A cysteine set among arginines and lysines marks this site on the target, a phage protein from bacteria. The binder is a 78-residue miniprotein that meets it with its second and third helices. All structures and binding effects described here are computed, and none is measured.

Target: MSEQKGKVPAFAGETIDTAANRNRVWEVLNQHVGAANAVSMTELYELVFDRPWDDHVNSTRALRSLITAMRDDGLAICSITSRDGGGYYQPAAGSEMIDYLRKMERRALCILKRNSRMKKISLPDYLGQLKLDMEKTDDQAA

Starting binder: MTQAELIRKNFKKVIEEFRKKYPEAFDGKQLTDEVFINFMLFAQENYSLFEDLDEEDWDVIEDAFDQAWDNGGYYEPQ

A model of the two together, with the target as the first chain:
């Protein structure tokens, strides 16, 4: 009831991550290989959901949610925002994937470095502690 | 304005302040990822605008930083 008023987001009550929607994303991206051929967020949204781009925040969340789920399952979906117009692409070669993953890794390292400073240890020492914590199931903590 | 648009608008000021405080960052003796990480800590320590970043915000920052990196630490907005 409260979710059915006139301000309800376009995808309220609708499942976004479906096989059909994933297939549409992948079919579009098959035609957008390489960072220079990235498809814009707006265009990808309209092609996948067959809806006009009508609410930047809600449209962005719906598409990003689907892309995140696909990436979590290991699909090679890269993204770029900037001087080539930006958007999503499939990597053209292994080097493009490595470059994209390096960007994601340094984002994670920014967060971990901030954590290490809060704990008052160096980043390398903090990463070492995280590795040991992950190895606890392998008898490291004993 | 979105957070990403504000970041793009303010990036020149923030990278200039970073370069003034850490001029050695852009002398070619450090790895790009090392400088990027230190830049992000600097930006987040001084500007709430660089906190709670989503994927678009990160993409804007990384593109602007890479452009500045290629240009000796100088960024020119469009």
């Amino acid at each position: 009831m409260s979710e059915q008023k006139g301000k309800v987001p376009a995808f309220a009550g609708e499942t976004i991550d479906t096989a059909a929607n994933r297939n549409r994303v992948w079919e579009v991206l098959n035609q957008h290989v390489g960072a220079a051929n990235a498809v814009s967020m707006t265009e990808l949204y309209e092609l996948v959901f067959d809806r006009p781009w009508d609410d930047h925040v809600n449209s962005t969340r719906a598409l990003r949610s689907l892309i995140t789920a696909m990436r979590d399952d290991g699909l090679a979906i890269c993204s770029i925002t900037s001087r080539d117009g930006g958007g999503y692409y499939q990597p053209a070669a292994g080097s493009e994937m490595i470059d994209y993953l390096r960007k994601m890794e340094r984002r994670a390292l920014c967060i971990l470095k901030r954590n290490s400073r809060m704990k008052k240890i160096s980043l390398p020492d903090y990463l070492g502690q995280l590795k040991l914590d992950m190895e606890k199931t392998d008898d490291q903590a004993a | 304005m979105t957070q990403a648009e504000l970041i793009r608008k303010n990036f020149k000021k923030v990278i200039e302040e970073f370069r003034k405080k850490y001029p050695e960052a852009f002398d070619g003796k450090q790895l790009t990822d090392e400088v990027f990480i230190n830049f992000m800590l600097f930006a987040q320590e001084n500007y709430s605008l660089f906190e709670d970043l989503d994927e678009e915000d990160w993409d804007v920052i990384e593109d602007a930083f890479d452009q500045a990196w290629d240009n000796g630490g100088y960024y020119e907005p469009q």

Each candidate is made from, and compared with, the best design so far, called the template. Changes are always in the binder.

Do E51K, D54S, E55L and D59G together strengthen predicted binding?

Result: No, predicted binding gets weaker, and the template stays. No reliable complex emerges. In the template, Glu55 pairs with target Arg71 and hydrogen-bonds to Ser79, while Asp59 engages target Thr81 and Arg107. Leucine and glycine cannot supply these polar side-chain bonds, which probably matters more than changing loop positions 51 and 54, where there is no stable contact.

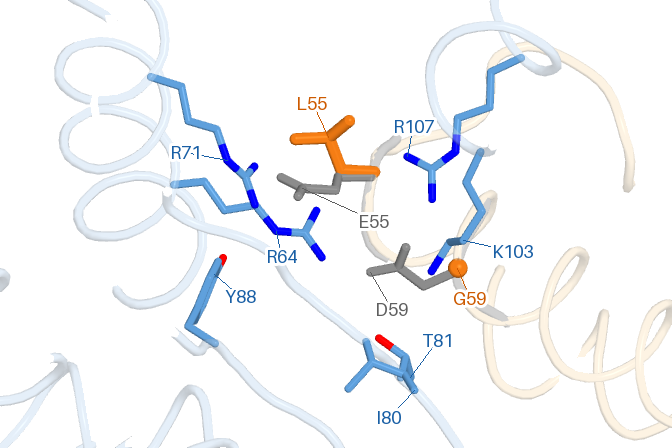
E55L and D59G overlaid on the template's pose near target Arg71, Thr81 and Arg107, with old side chains gray, new ones orange and target residues blue. Throughout, dashed lines are the polar contacts of just the one model drawn; the text goes by what most predictions agree on, which may be fewer bonds.

Up, down, or flat: where does modelled binding go after L41V and E56S?

Result: Flat, so the template is kept. On the second helix, Leu41 rests against target Lys113 and Arg117, whereas the shorter valine reaches only Lys113. Binder position 56 trades a faint contact with target Arg64 for one with Thr81. Neither original side chain seems essential.

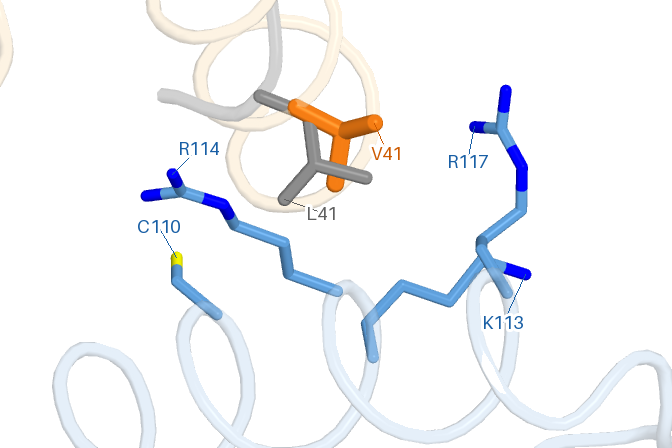
L41V beside target Cys110, Lys113, Arg114 and Arg117.

Is this binder improved by E51D, E56V, D59S and E62Q?

Result: It appears not; predicted binding worsens greatly, and the binder's placement becomes uncertain. Asp59 and Glu62, on the template's third helix, both form salt bridges with target Arg107. Neutralizing both plausibly leaves that arginine without a countercharge, although the peripheral changes at 51 and 56 may contribute.

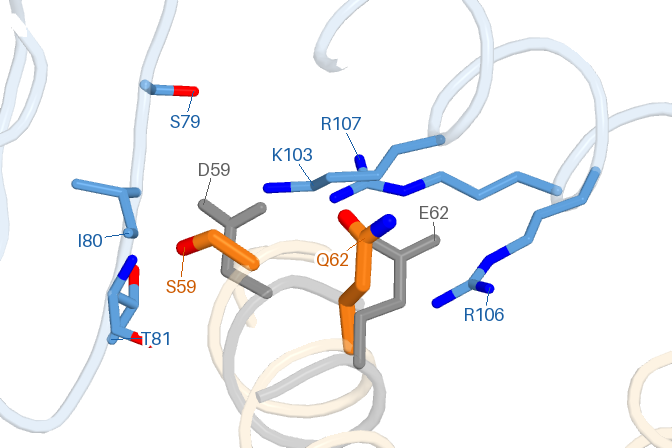
E62Q and D59S overlaid on the template's pose near target Thr81, Lys103 and Arg107.

Do E62L and D63E reduce how well the binder is expected to hold the target?

Result: Yes, the expected hold is sharply reduced, with no dependable bound structure. Glu62 lies against target Lys103 and pairs with Arg107; leucine offers bulk but no charge. Since Asp63 only grazes target Thr81 and its replacement stays acidic, position 62 is the likelier cause.

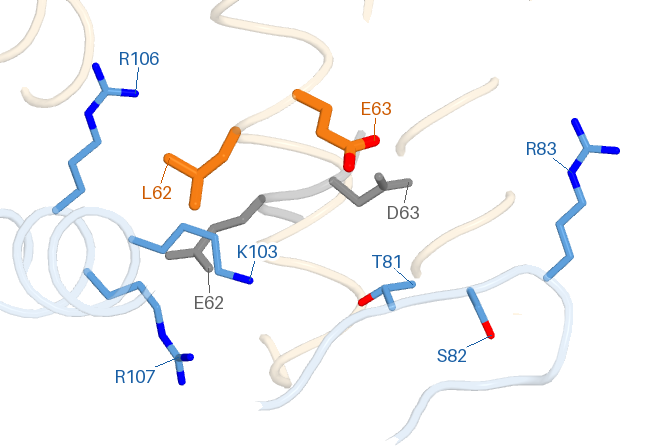
E62L and D63E near target Thr81, Lys103 and Arg107.

Are I37V and D59N harmful or helpful to the modelled complex?

Result: Helpful, and this candidate becomes the template. Val37 keeps isoleucine's contacts with target Leu109, Cys110 and Lys113. Asn59 gives up a salt bridge to target Arg107 and a hydrogen bond to Thr81, but hydrogen-bonds to Ser79 and Arg107 and nestles against Ile80 and Thr81. An amide both donates and accepts hydrogen bonds, which may suit this junction of strand and helix. Elsewhere, binder Glu55 gains a bond to target Tyr100, while binder Asp33 and Asp66 lose their bridges to target Arg106. Neither change can take sole credit.

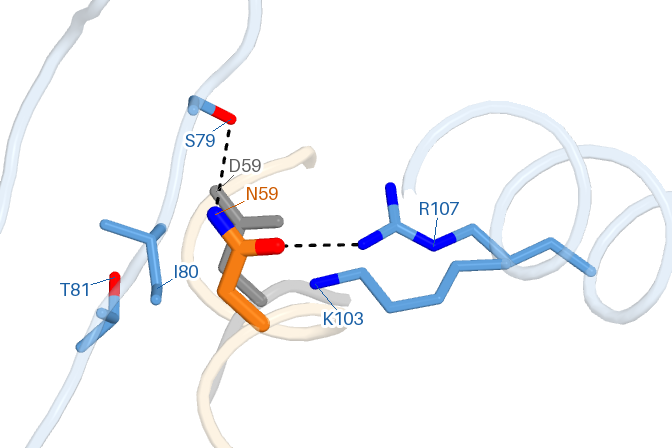
D59N among target Ser79, Ile80, Thr81 and Arg107.

Do E45G and E55R strengthen the computed binding?

Result: No, computed binding gets far weaker, and no clear docking remains. Glycine removes Glu45's salt bridge to target Arg117 and may loosen the binder's helix. Arginine at 55 puts a positive charge where glutamate pairs with target Arg71, so repulsion may compound the loss.

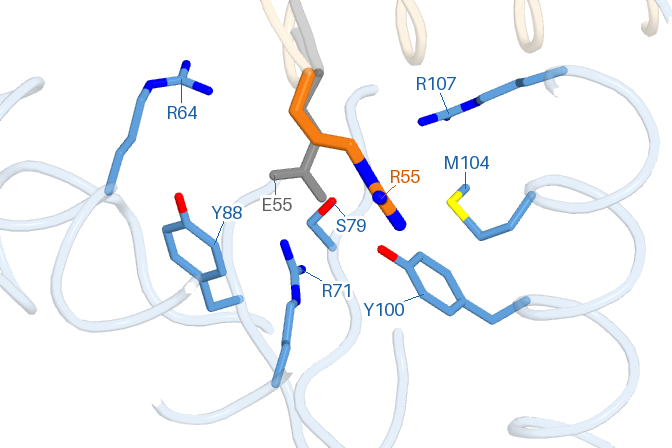
E55R overlaid on the template's pose near target Arg71, Ser79 and Tyr100.

Up, down, or flat: what is predicted for binding after E45L, D63T and Q67K?

Result: Down, by a lot, with no trustworthy placement. Leucine cannot keep Glu45's pairing with target Arg117. Gln67 hydrogen-bonds to target Arg83, and binder Asp63 lies near the same loop, so adding a lysine and removing an acid probably makes this patch less welcoming to arginine.

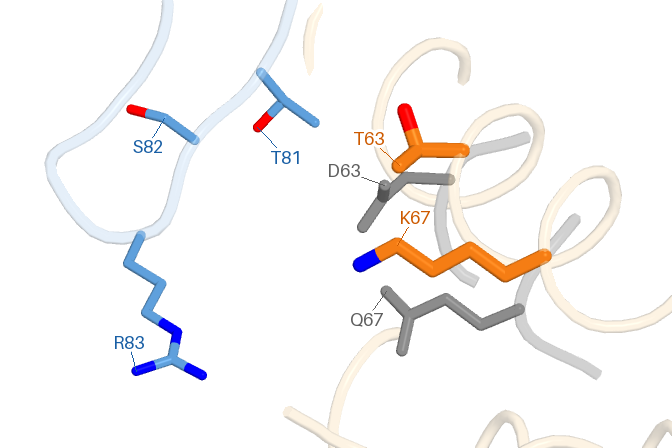
D63T and Q67K beside target Thr81, Ser82 and Arg83.

Is the binder improved by Q44Y, E55V and Q78R?

Result: It appears not; modelled binding is much worse, and the complex is poorly defined. Valine cannot reproduce Glu55's bonds to target Arg71, Ser79 and Tyr100. Tyrosine may also disrupt Gln44's hydrogen bond to target Arg114, and the binder's new terminal arginine could repel target Arg83. These effects cannot be separated here.

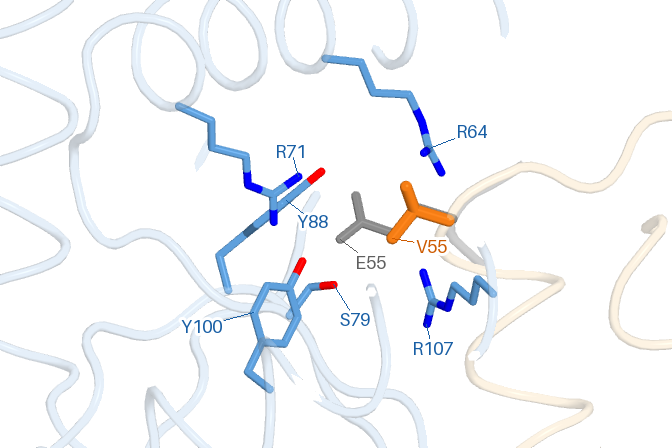
E55V overlaid on the template's pose near target Arg71, Ser79 and Tyr100.

Do E45Q, E56R and E76L loosen the binder's predicted hold?

Result: Yes, the predicted hold is reduced. Gln45 is close to glutamate in shape but loses the link to target Arg117, suggesting that charge matters there. Arg56 only skims target Thr81, and Leu76 loses a faint contact with target Arg83. Binder Asp33 and Asp66 regain salt bridges, without making up the difference.

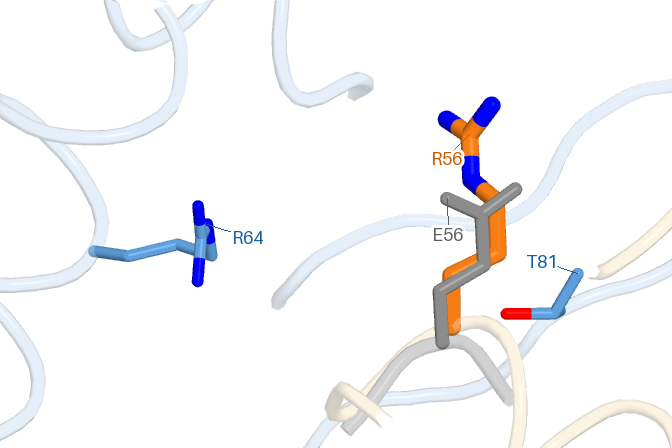
E56R near target Arg64 and Thr81.

Are E55H and D63N harmful or helpful to the computed complex?

Result: Harmful, and strongly so, leaving no convincing bound arrangement. Histidine is mostly uncharged and is a poor substitute for Glu55 opposite target Arg71. Asp63 has only marginal contacts around target Ser82, so position 55 is the main suspect, though both changes remove negative charge.

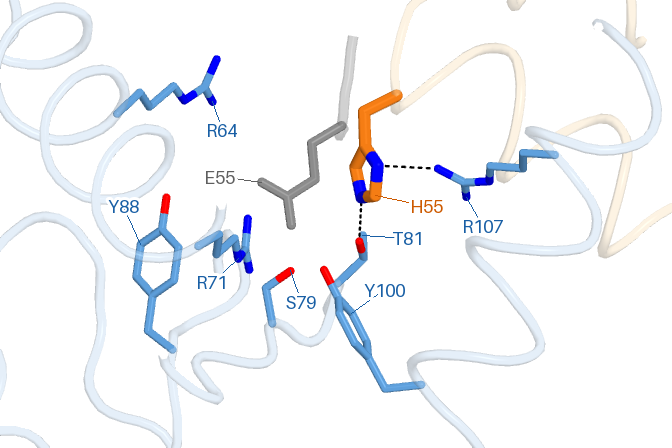
E55H among target Arg71, Ser79, Tyr88 and Tyr100.

Do M40V, L41N and E62D strengthen predicted binding?

Result: Yes, they strengthen it, and all three enter the template. Val40 still covers target Cys110, as methionine does. Asn41 only brushes the target helix that leucine leans on. Asp62 keeps the bridge to target Arg107 and adds one to Arg106, while binder Asp66 picks up target Lys103 and Arg106. Better charge pairing may outweigh the lighter packing, but the changes are not tested separately.

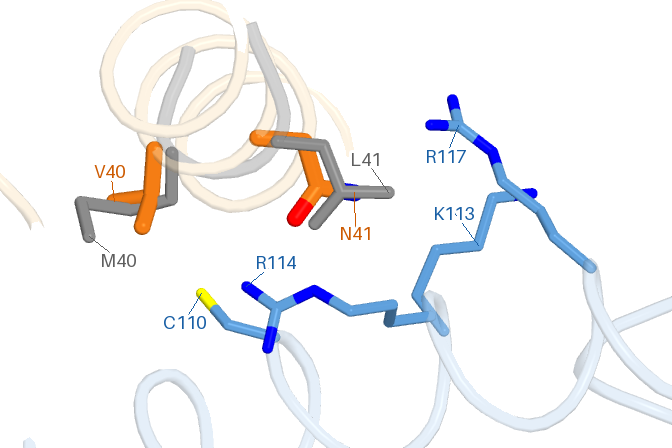
L41N and M40V facing target Cys110, Lys113, Arg114 and Arg117.

Up, down, or flat: how does computed binding respond to L31K, T32E, E34D and F36Y?

Result: Up, and all four are carried into the template. Glu32 forms a salt bridge with target Arg106 where threonine has no lasting contact, and neighboring binder Asp33 gains one with target Arg102. Tyr36 stays against target Arg106 and Cys110, like phenylalanine. Binder Lys31 and Asp34 make no persistent contact. The extra acid at the start of the second helix is a plausible contributor, though not an isolated one.

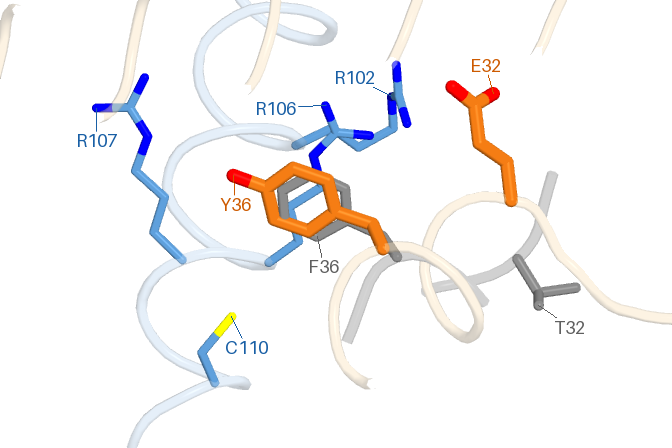
F36Y and T32E near target Arg102, Arg106 and Cys110.

Is this binder improved by Y36E and E56Q?

Result: It appears not; expected binding falls steeply. Glu36 gains a salt bridge to target Arg106 but loses the ring's contact with Cys110, and binder Glu32 loses its own bridge to that arginine. Position 56 grazes target Thr81 either way. The likely lesson is that an acid at 36 merely displaces an existing charge partner while sacrificing nonpolar packing.

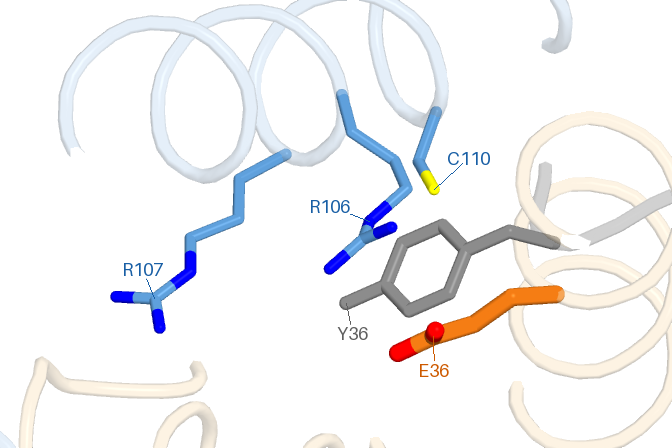
Y36E beside target Arg106, Arg107 and Cys110.

Do V40R, E55D, N59H and D66Y strengthen modelled binding?

Result: No, modelled binding gets much weaker, and the binder has no well-defined position. Arginine brings bulk and positive charge to Val40's spot on target Cys110. Aspartate at 55 may fall short of target Arg71, histidine may not fit Asn59's hydrogen bonds, and tyrosine cannot keep Asp66's bridges to target Lys103 and Arg106. Any of these could be responsible.

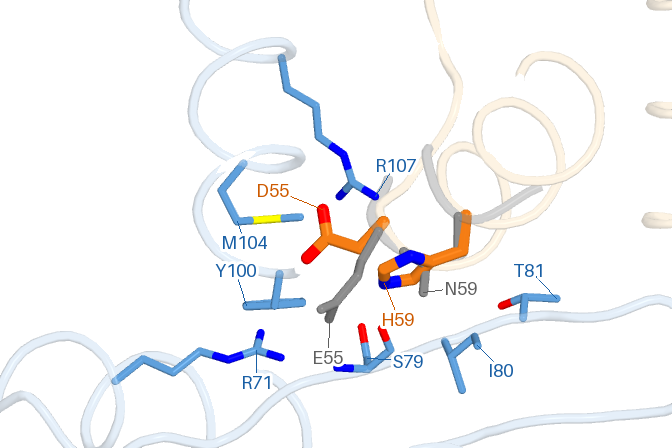
E55D and N59H overlaid on the template's pose near target Arg71, Ser79 and Arg107.

Do Y36F, N41L, N59D and D62E reduce the binder's expected hold on the target?

Result: Yes, the expected hold is greatly reduced. All four restore starting residues. Phe36 keeps the ring contacts, Leu41 settles against target Lys113 and Arg117, and Glu62 still bridges target Arg106 and Arg107. Asp59 pairs with target Arg107 and bonds to Thr81, but lacks asparagine's contacts with Ser79 and Ile80. That fits a preference for Asn59, although the contacts do not explain so large a drop.

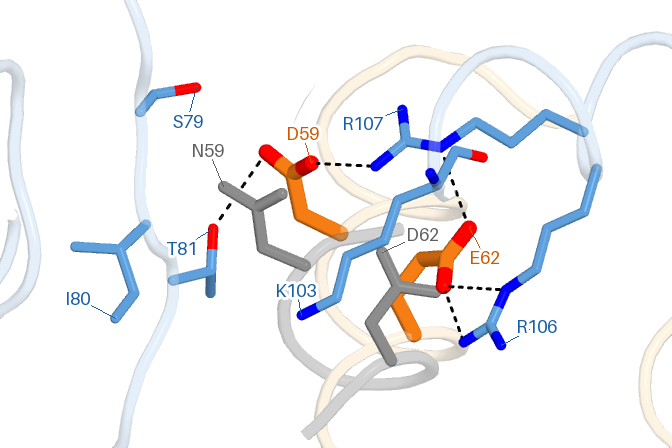
N59D and D62E near target Ser79, Thr81, Arg106 and Arg107.

Are R8K, D33V and D63S harmful or helpful to the predicted complex?

Result: Harmful, so the template stands. Val33 still touches target Arg106 but forfeits aspartate's salt bridges to Arg102 and Arg106, probably the main cost. Lysine at 8, on the first helix, loses both arginine's packing and its like-charge approach to target Arg83. Binder position 63 remains marginal.

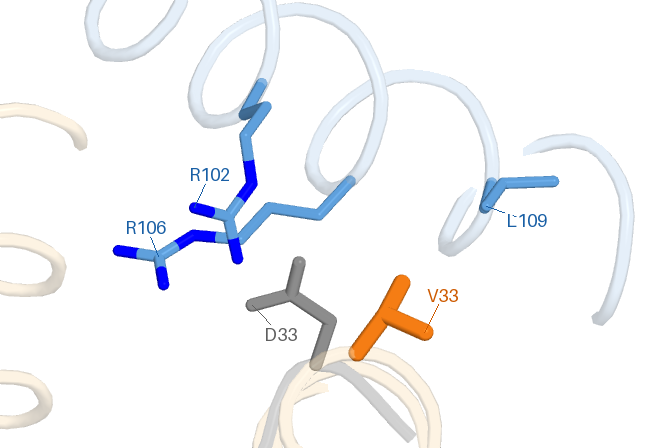
D33V beside target Arg102, Arg106 and Leu109.

The best design is the twelfth candidate, which carries L31K, T32E, E34D, F36Y, I37V, M40V, L41N, D59N and E62D. It is predicted to bind far better than the starting binder, with a confidently modelled interface.

Final binder: MTQAELIRKNFKKVIEEFRKKYPEAFDGKQKEDDVYVNFVNFAQENYSLFEDLDEEDWNVIDDAFDQAWDNGGYYEPQ

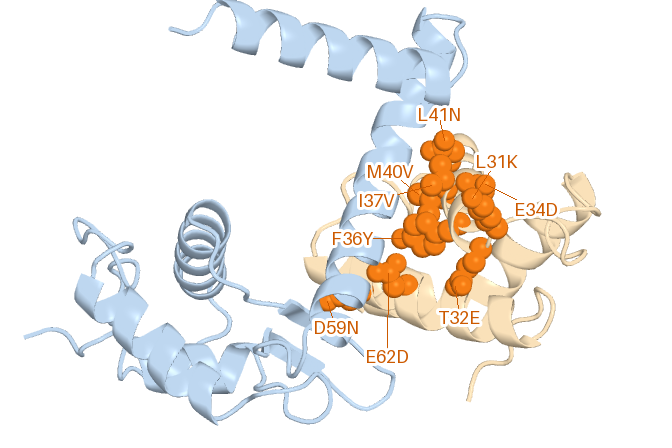
The whole final complex, with the target pale blue, the binder pale orange and side chains that differ from the start as orange spheres.

Against this target, the predictions favor a compact nonpolar center surrounded by acids. Binder Tyr36, Val37, Val40 and Trp58 gather around target Cys110. An aromatic ring appears to suit position 36, and valine suffices at 37 and 40. Trp58 is never varied, so its value is inferred from contacts alone. Position 41 does not seem to need a large hydrophobic side chain.

Around that center, the favored design sets Glu32 and Asp33 against the target's Arg102 and Arg106 patch, Glu45 against target Arg117, and Glu55 against target Arg71. Its Asp62 and Asp66 share target Lys103, Arg106 and Arg107. Position 59 is the exception, where a neutral asparagine that hydrogen-bonds to target Ser79 and Arg107 appears preferable to an acid.

The predictions disfavor removing the acids at 33, 45, 55 or 62, placing charge in the nonpolar center, and adding positive side chains opposite the target's arginines. Because every candidate combines changes, each of these single-position preferences remains an inference.